The site on this target, a DUF3168 domain-containing protein from Micrococcaceae, posed a mixed chemical problem. Its loops and adjoining helix placed acidic side chains and histidines among greasy ones, so a binder had to cover nonpolar surface while satisfying the polar groups it buried.

Target sequence: MTISTAQTRQGITDALTGIHPNVTIYTGTVPETVPSWGTHIKPYIGLWVTTSSDDPFARAVSGLADVDAVRISVQTQIVAADEVGVYQLADLVRELLTNRRIGTGVILPDTFQQENAYILTDTSVIPSRPYLPLMWTIETQ

Starting nanobody (VHH) sequence: QVQLVESGGGLVQVGGSLRLSCVVSGSDLSRYLVGWYRQAPGKRREMVADITADGSPGYAGSVKGRFTISRDNAKKTSYLQMNNVKPEDTGVYYCRLQFLNDYWGQGTQVTVSS

The two are predicted to dock like this:
């Protein structure tokens, strides 16, 4: 059984929607201006879901069987006005997504990445924004 | 139960100063962004100043340079120092704890007399 990028993106978006009224979910591009309480941004989550696609033409040309036809990589970028807010939102996201079913798959943390993750600074906006990238995998049941 | 109690409001002359306090009970202030808002009669409640949990302040343009927000996490208190007050600063001032929980105080009246 396979799960599509679209089903995964929609399922995760649905799960994150309503996590909190003050939290906005962005799929893909995050606008330069986001909701704020005034001078400080409200927390938000950037969501990226990437899957490899099975290309029957490339498979037929190469003669190789592709036993790993679909791989799903999920990133949630946790953003808030300060590091305290980033960790508080990250705790909610971990509680919400860990072991959550999406179709025939289950969302699991990428434990190596998440255990080594640390808050980074997005200097492409002014004022700069702290963020924490958390990676997830989908395990097919 | 989280409670916020504002104090320090009252009558102040134009150009004068006033210091508002917001004392928080039932929670650890260090977990919250603190905001100060005001509402004049017939107007919407508006942000005046806010300060992140790690102490980074921000101000509305109408009060920048005149008001100073601060916090003392050990005393579970936020302060709003109001200097060079103007008639348009008249209103009820509220403190707010923000992020995943949204708590408001009862407000304290500030009246600027000419």
């Amino acid at each position: 059984m396979t799960i599509s990028t679209a089903q995964t993106r929609q399922g995760i978006t649905d799960a994150l929607t309503g996590i909190h009224p003050n939290v906005t979910i962005y799929t893909g591009t995050v606008p330069e201006t986001v909701p704020s309480w005034g001078t400080h941004i409200k927390p938000y989550i950037g969501l990226w879901v990437t899957t490899s696609s099975d290309d029957p033409f490339a498979r037929a040309v190469s003669g190789l069987a592709d036993v790993d036809a679909v791989r799903i990589s999920v990133q949630t970028q946790i953003v808030a006005a300060d590091e305290v807010g980033v960790y508080q939102l990250a705790d909610l996201v971990r509680e919400l997504l860990t072991n959550r079913r999406i179709g025939t798959g289950v969302i699991l943390p990428d434990t190596f990445q998440q255990e080594n993750a640390y808050i980074l600074t997005d200097t492409s906006v002014i004022p700069s924004r702290p963020y924490l990238p958390l990676m997830w995998t989908i395990e097919t049941q | 139960q989280v409670q916020l109690v504002e104090s320090g409001g009252g009558l102040v002359q134009v150009g004068g100063s006033l210091r508002l306090s917001c004392v928080v009970s039932g929670s650890d202030l260090s977990r919250y962004l603190v905001g100060w808002y005001r509402q004049a009669p017939g107007k919407r409640r508006e942000m005046v100043a806010d300060i992140t949990a790690d102490g980074s302040p921000g101000y509305a343009g109408s009060v920048k340079g005149r008001f100073t927000i601060s916090r003392d996490n050990a005393k579970k208190t936020s302060y709003l120092q109001m200097n060079n007050v103007k008639p348009e600063d008249t209103g009820v001032y509220y403190c707010r704890l923000q992020f995943l929980n949204d708590y408001w105080g009862q407000g304290t009246q500030v009246t600027v007399s000419s």

Residues were numbered sequentially along each chain, without an antibody numbering scheme. Every structure and binding outcome here came from computational prediction, and none was measured. Each variant was built on the best design so far, the baseline, and compared with it.

## Variant 1: Pro57Ile

Pro57, in the binder's CDR2, only grazed target His40. With Pro57Ile, predicted affinity stayed put, and the baseline was kept. The variant could not be placed confidently on the target, so the contacts of the isoleucine remained unknown.

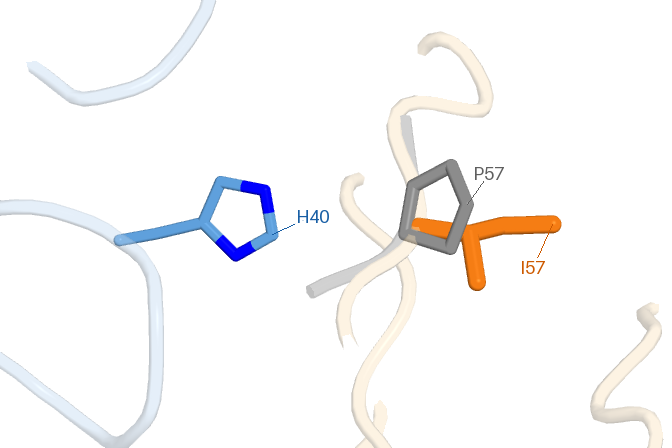
Pro57Ile near target His40, with the old side chain in gray, the new one in orange and target residues in blue. The close-ups each come from a single predicted structure, whose polar contacts are dashed; the discussion ignores those that don't recur across predictions.

## Variant 2: Ser56Glu

Ser56, also in CDR2, made a backbone hydrogen bond to target His40. Ser56Glu was predicted to be a wash and was not kept. Glutamate preserved the bond, which presumably depended little on the side chain.

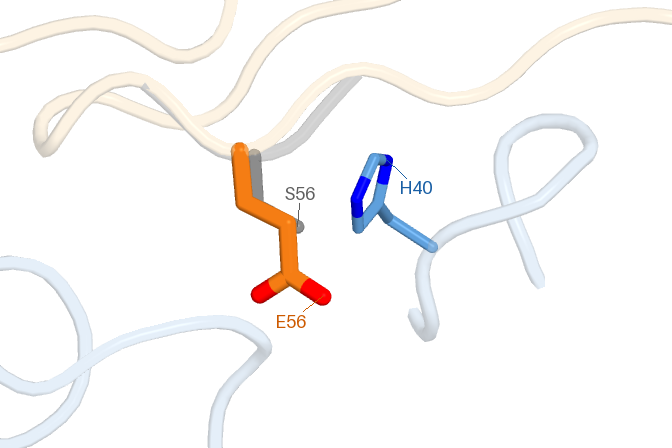
Ser56Glu beside target His40.

## Variant 3: Asp54Val

CDR2 residue Asp54 packed against target Asp82 and hydrogen-bonded to it through the backbone, bringing like charges close together. The Asp54Val mutant showed greatly enhanced binding in the prediction and became the baseline.

Valine kept the packing and the backbone bond. Elsewhere, binder Thr52 gained a hydrogen bond to Asp82, binder Tyr37 bonded to the backbone of target Trp37, and binder Asp50 packed against target Thr39. Relief of charge repulsion probably let CDR2 settle against the acidic surface.

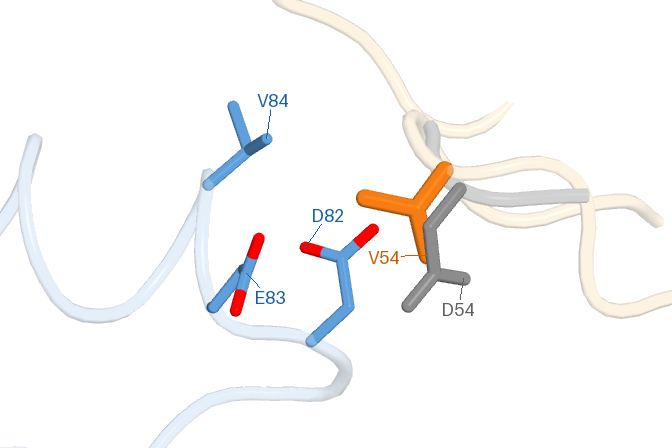
Asp54Val with target Asp82, Glu83 and Val84.

## Variant 4: Leu100Tyr

Leu100, in CDR3, lay against target His20 and Leu92 and made backbone hydrogen bonds to His20 and Asn22. The Leu100Tyr variant's computed affinity was far lower than the baseline's, and it was dropped.

Tyrosine added packing on target Gln88 and a hydrogen bond to its backbone, but lost the Asn22 bond. Binder Asn101 also lost its bond to His20, and Asp50 its packing on Thr39. In these surroundings, the larger ring may have fitted only by disturbing other contacts.

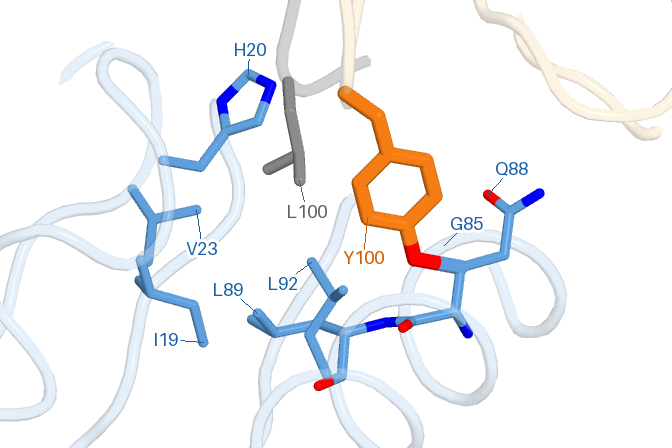
Leu100Tyr among target residues including His20, Gln88 and Leu92.

## Variant 5: Thr52Phe

Thr52, in CDR2, sat against target His40 and Asp82 and hydrogen-bonded to the latter. With Thr52Phe, predicted affinity fell sharply, and the mutation was rejected. No reliable pose emerged. Phenylalanine lacks a hydroxyl to offer the carboxylate and was probably too bulky for the space.

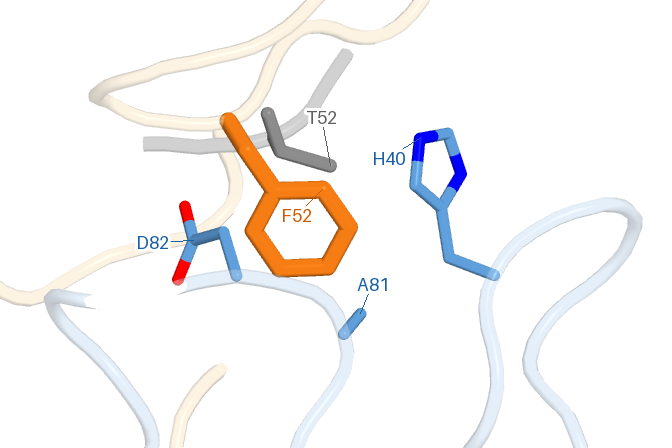
Thr52Phe with target His40, Ala81 and Asp82.

## Variant 6: Val54Pro

The binder's Val54 packed on target Asp82 and made a backbone hydrogen bond to it. Val54Pro was a predicted setback, so valine stayed. Proline retained the packing but lost that bond, and the Thr52 bond to Asp82 disappeared too. Since proline has no backbone NH, the position seemed to need a free amide as well as the absence of negative charge.

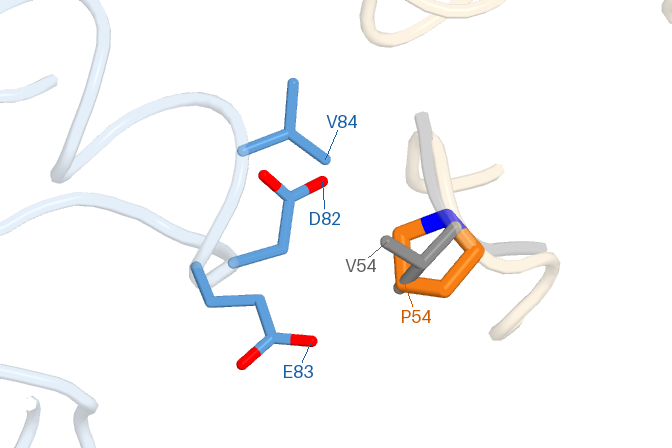
Val54Pro with target Asp82, Glu83 and Val84.

## Variant 7: Ser30Asp

Ser30, in CDR1, made only marginal contact with target Val84. The Ser30Asp mutant showed diminished binding in the model and was discarded. Aspartate was equally peripheral, so the contacts did not explain the loss.

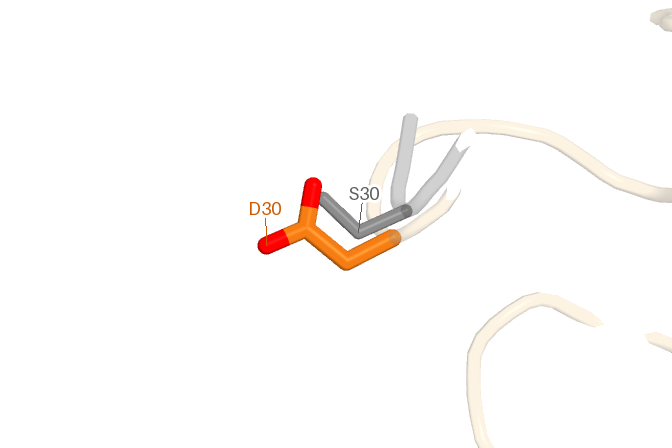
Ser30Asp, with no target residue close enough to be drawn.

## Variant 8: Ile51Lys

Ile51, in CDR2, scarcely reached target His40. The Ile51Lys variant's predicted affinity was much lower than the baseline's, and it was set aside. Its position on the target was uncertain. This residue usually points into a nanobody's core, so a charge here may have unsettled the support for CDR2.

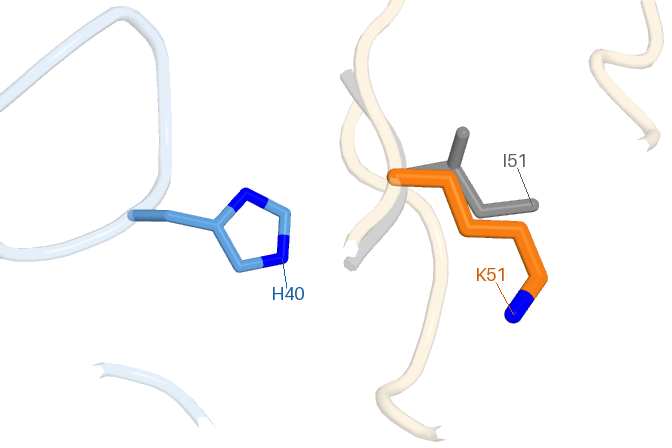
Ile51Lys near target His40.

## Variant 9: Tyr59Leu

Tyr59, in CDR2, brushed target Thr39. With Tyr59Leu, expected affinity hardly moved, and the baseline stood. Leucine was just as loosely engaged. Binder Phe99 gained packing on target Pro43 and Leu89 while Asn101 lost its bond to His20, shifts that apparently had little net effect.

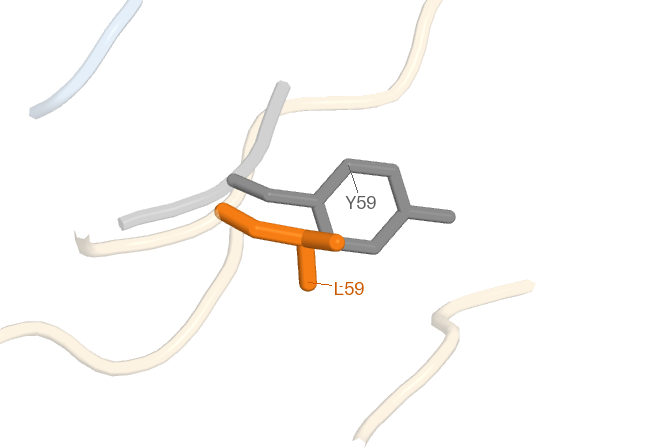
Tyr59Leu, with no target residue near enough to be shown.

## Variant 10: Asp50Leu

Asp50, in CDR2, hydrogen-bonded to target His40 and to both the side chain and backbone of Thr39, against which it also packed. Asp50Leu was predicted to be a severe setback and was not retained. The modelled complex was too uncertain to interpret. Leucine is close to aspartate in size but its side chain cannot hydrogen-bond, so it probably left this polar loop unsatisfied.

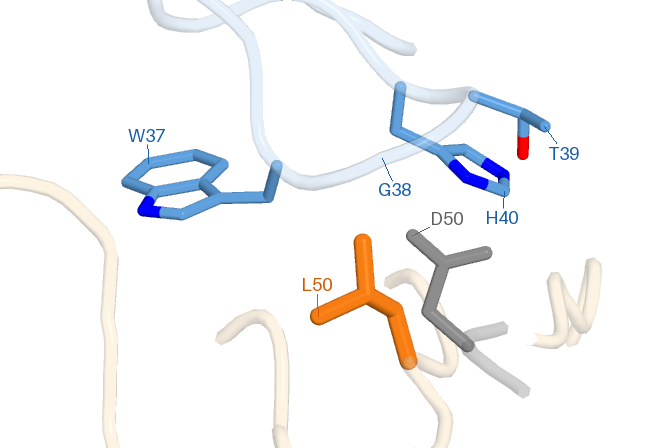
Asp50Leu facing target Trp37, Gly38, Thr39 and His40.

## Variant 11: Phe99Tyr

In the baseline, CDR3 residue Phe99 rested against target Gln88. The Phe99Tyr mutant showed enhanced predicted binding and became the new baseline.

Tyrosine packed against target Trp37, Asp82, Val84 and Gly85 and hydrogen-bonded to Asp82, while neighbouring Leu100 gained packing on Gln88 and Leu89. Some contacts were lost, including the bonds from Thr52 to Asp82 and from Asn101 to His20. The added hydroxyl probably anchored the ring at the carboxylate, where it could also cover nonpolar surface.

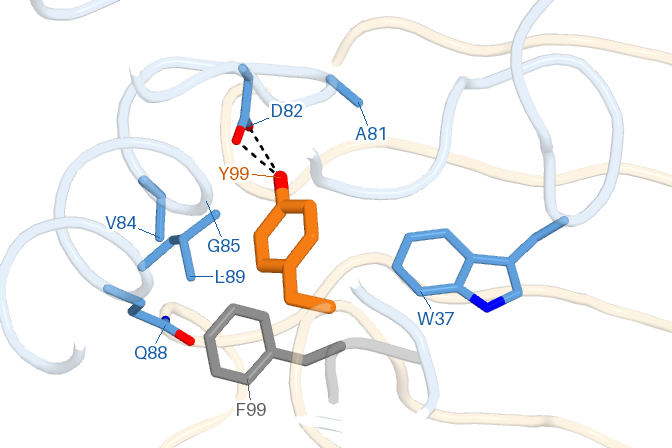
Phe99Tyr among target residues including Trp37, Asp82, Val84 and Gly85.

## Variant 12: Leu100Tyr

Now next to Tyr99, binder Leu100 packed on target His20, Gln88, Leu89 and Leu92, with a backbone bond to His20. The Leu100Tyr variant's computed affinity was about the same as the baseline's, so leucine stayed.

Tyrosine kept those contacts, reached target Val23, Pro43 and Gly85, and hydrogen-bonded to the Gly85 backbone. Thr52 regained its bond to Asp82. The contrast with variant 4 suggested that Tyr99 let the ring sit differently, although the extra contacts brought no clear gain.

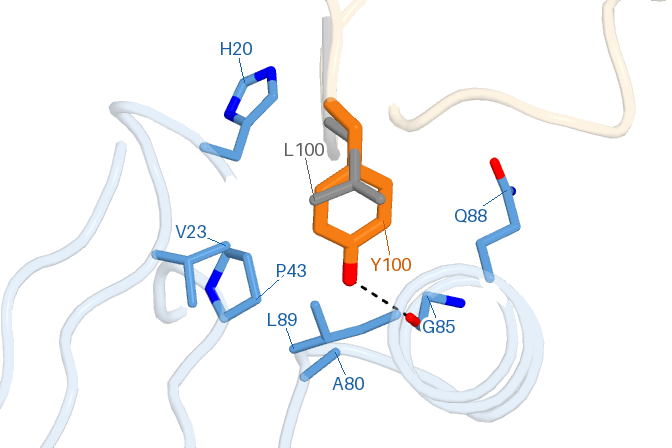
Leu100Tyr among target residues including His20, Val23, Pro43 and Gly85.

## Variant 13: Gln98Met

Gln98, in CDR3, packed against target Trp37. With Gln98Met, predicted affinity held level, and the baseline was unchanged. Methionine lay against the same indole, while binder Val54 lost contact with target Glu83. Either flexible side chain seemed able to cover the ring.

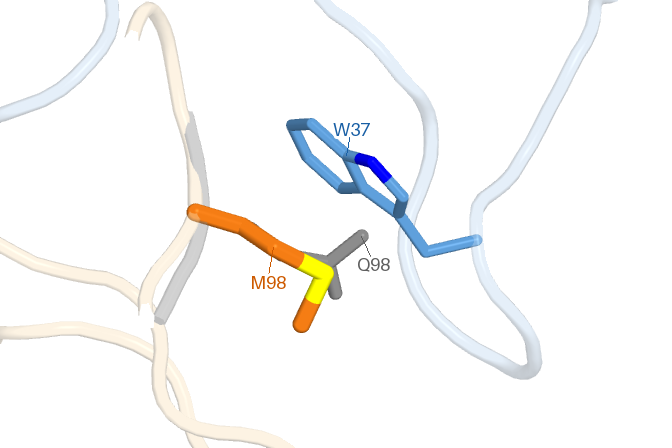
Gln98Met against target Trp37.

## Variant 14: Leu33Ile, Gln98Met and Leu100Tyr

In CDR1, Leu33 touched target Trp37 and His40. In CDR3, Gln98 touched Trp37, and Leu100 touched His20, Gln88, Leu89 and Leu92. Together, Leu33Ile, Gln98Met and Leu100Tyr were a predicted improvement, and all three entered the baseline.

Ile33 and Met98 both packed on Trp37, with Ile33 no longer touching His40. Tyr100 left Leu92, reached Val23, Pro43 and Gly85, and bonded to the Gly85 backbone. Binder Arg31 and Thr52 gained hydrogen bonds to Gln88 and Asp82, respectively. The two CDR3 mutations had each been neutral on the same baseline, but Leu33Ile was never tested alone, so the gain could not be assigned to any one of them.

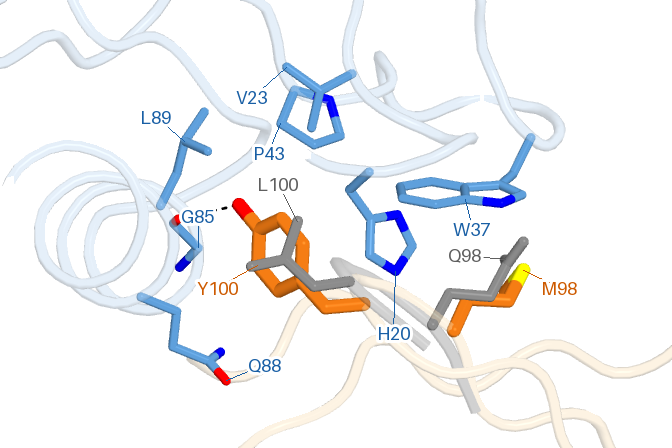
Leu100Tyr and Gln98Met with target residues including His20, Trp37, Pro43 and Gly85.

## Variant 15: Arg31Leu

Arg31, in CDR1, packed on target Gln88 and hydrogen-bonded to it through both backbone and side chain. The Arg31Leu mutant showed enhanced binding in the model and was adopted as the baseline.

Leucine kept the packing and the backbone bond, and binder Tyr99 gained a bond to the backbone of target Gly85. An exposed arginine hydrogen bond is often worth little in competition with water, and a compact nonpolar side chain may have sat more easily against the helix.

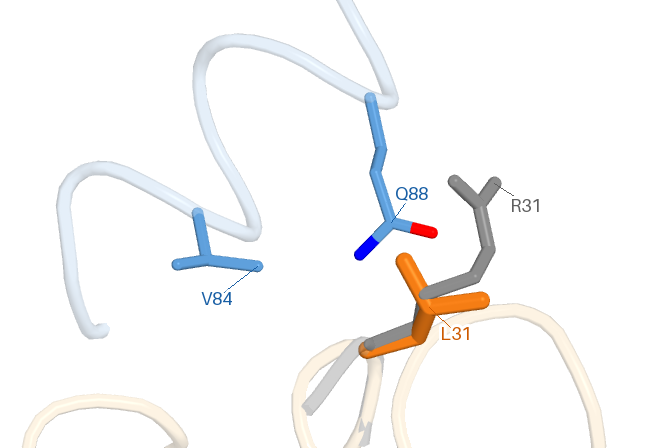
Arg31Leu with target Val84 and Gln88.

## Variant 16: Tyr100Leu

The binder's Tyr100 packed on target His20, Pro43, Gly85, Gln88 and Leu89, with a backbone bond to His20 and a bond to the Gly85 backbone. The Tyr100Leu variant's predicted affinity was far lower than the baseline's, so tyrosine stayed.

Leucine held on to His20 and Gln88 and touched Leu92, but lost Pro43, Gly85 and Leu89. Tyrosine had thus been unfavorable beside Phe99, neutral once Tyr99 arrived, and strongly favored here. Its value apparently depended on how the surrounding binder residues positioned it.

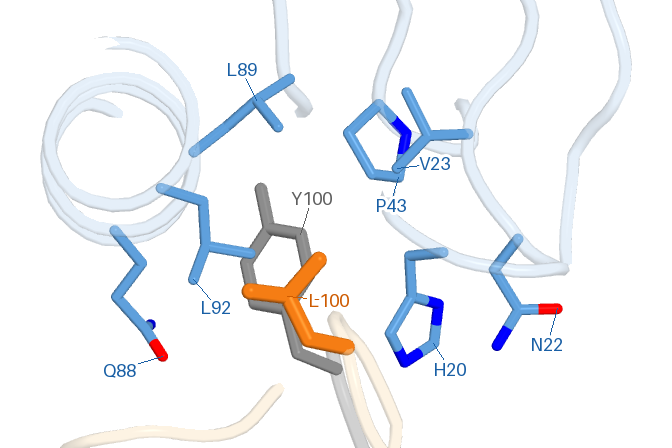
Tyr100Leu among target residues including His20, Pro43, Gln88 and Leu89.

## The resulting design

Variant 15 was the best overall, carrying Arg31Leu, Leu33Ile, Asp54Val, Gln98Met, Phe99Tyr and Leu100Tyr. It was predicted to bind far better than the starting nanobody, and its interface was modelled with confidence.

Final sequence: QVQLVESGGGLVQVGGSLRLSCVVSGSDLSLYIVGWYRQAPGKRREMVADITAVGSPGYAGSVKGRFTISRDNAKKTSYLQMNNVKPEDTGVYYCRLMYYNDYWGQGTQVTVSS

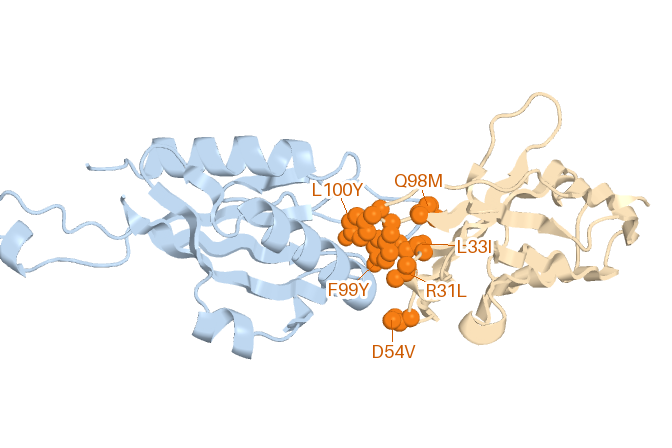
The whole final complex, with the target in pale blue, the binder in pale orange and side chains that differ from the start as orange spheres.

## What the target wanted from a binder

In CDR2, the predictions favored Asp50 as a polar partner for target Thr39 and His40, and the small hydroxyl-bearing Thr52 beside His40 and Asp82. Binder position 54 did best with valine, which was uncharged and left a backbone NH available to Asp82.

In CDR3, they favored adjacent tyrosines. Tyr99 bridged target Trp37 and Asp82, while Tyr100 lay between His20, Pro43 and the helix and bonded to the Gly85 backbone. Tyr100 paid off only in the design that also held Tyr99 and the later mutations. In CDR1, leucine was preferred to arginine at position 31, against target Gln88. Binder Ile33 and Met98 covered Trp37, though neither was shown to help alone.

The substitutions tried at binder positions 56, 57 and 59 made little predicted difference. The predictions argued against aspartate at 30 or 54, proline at 54, a nonpolar replacement for Asp50, a bulky ring at 52 and a positive charge at 51.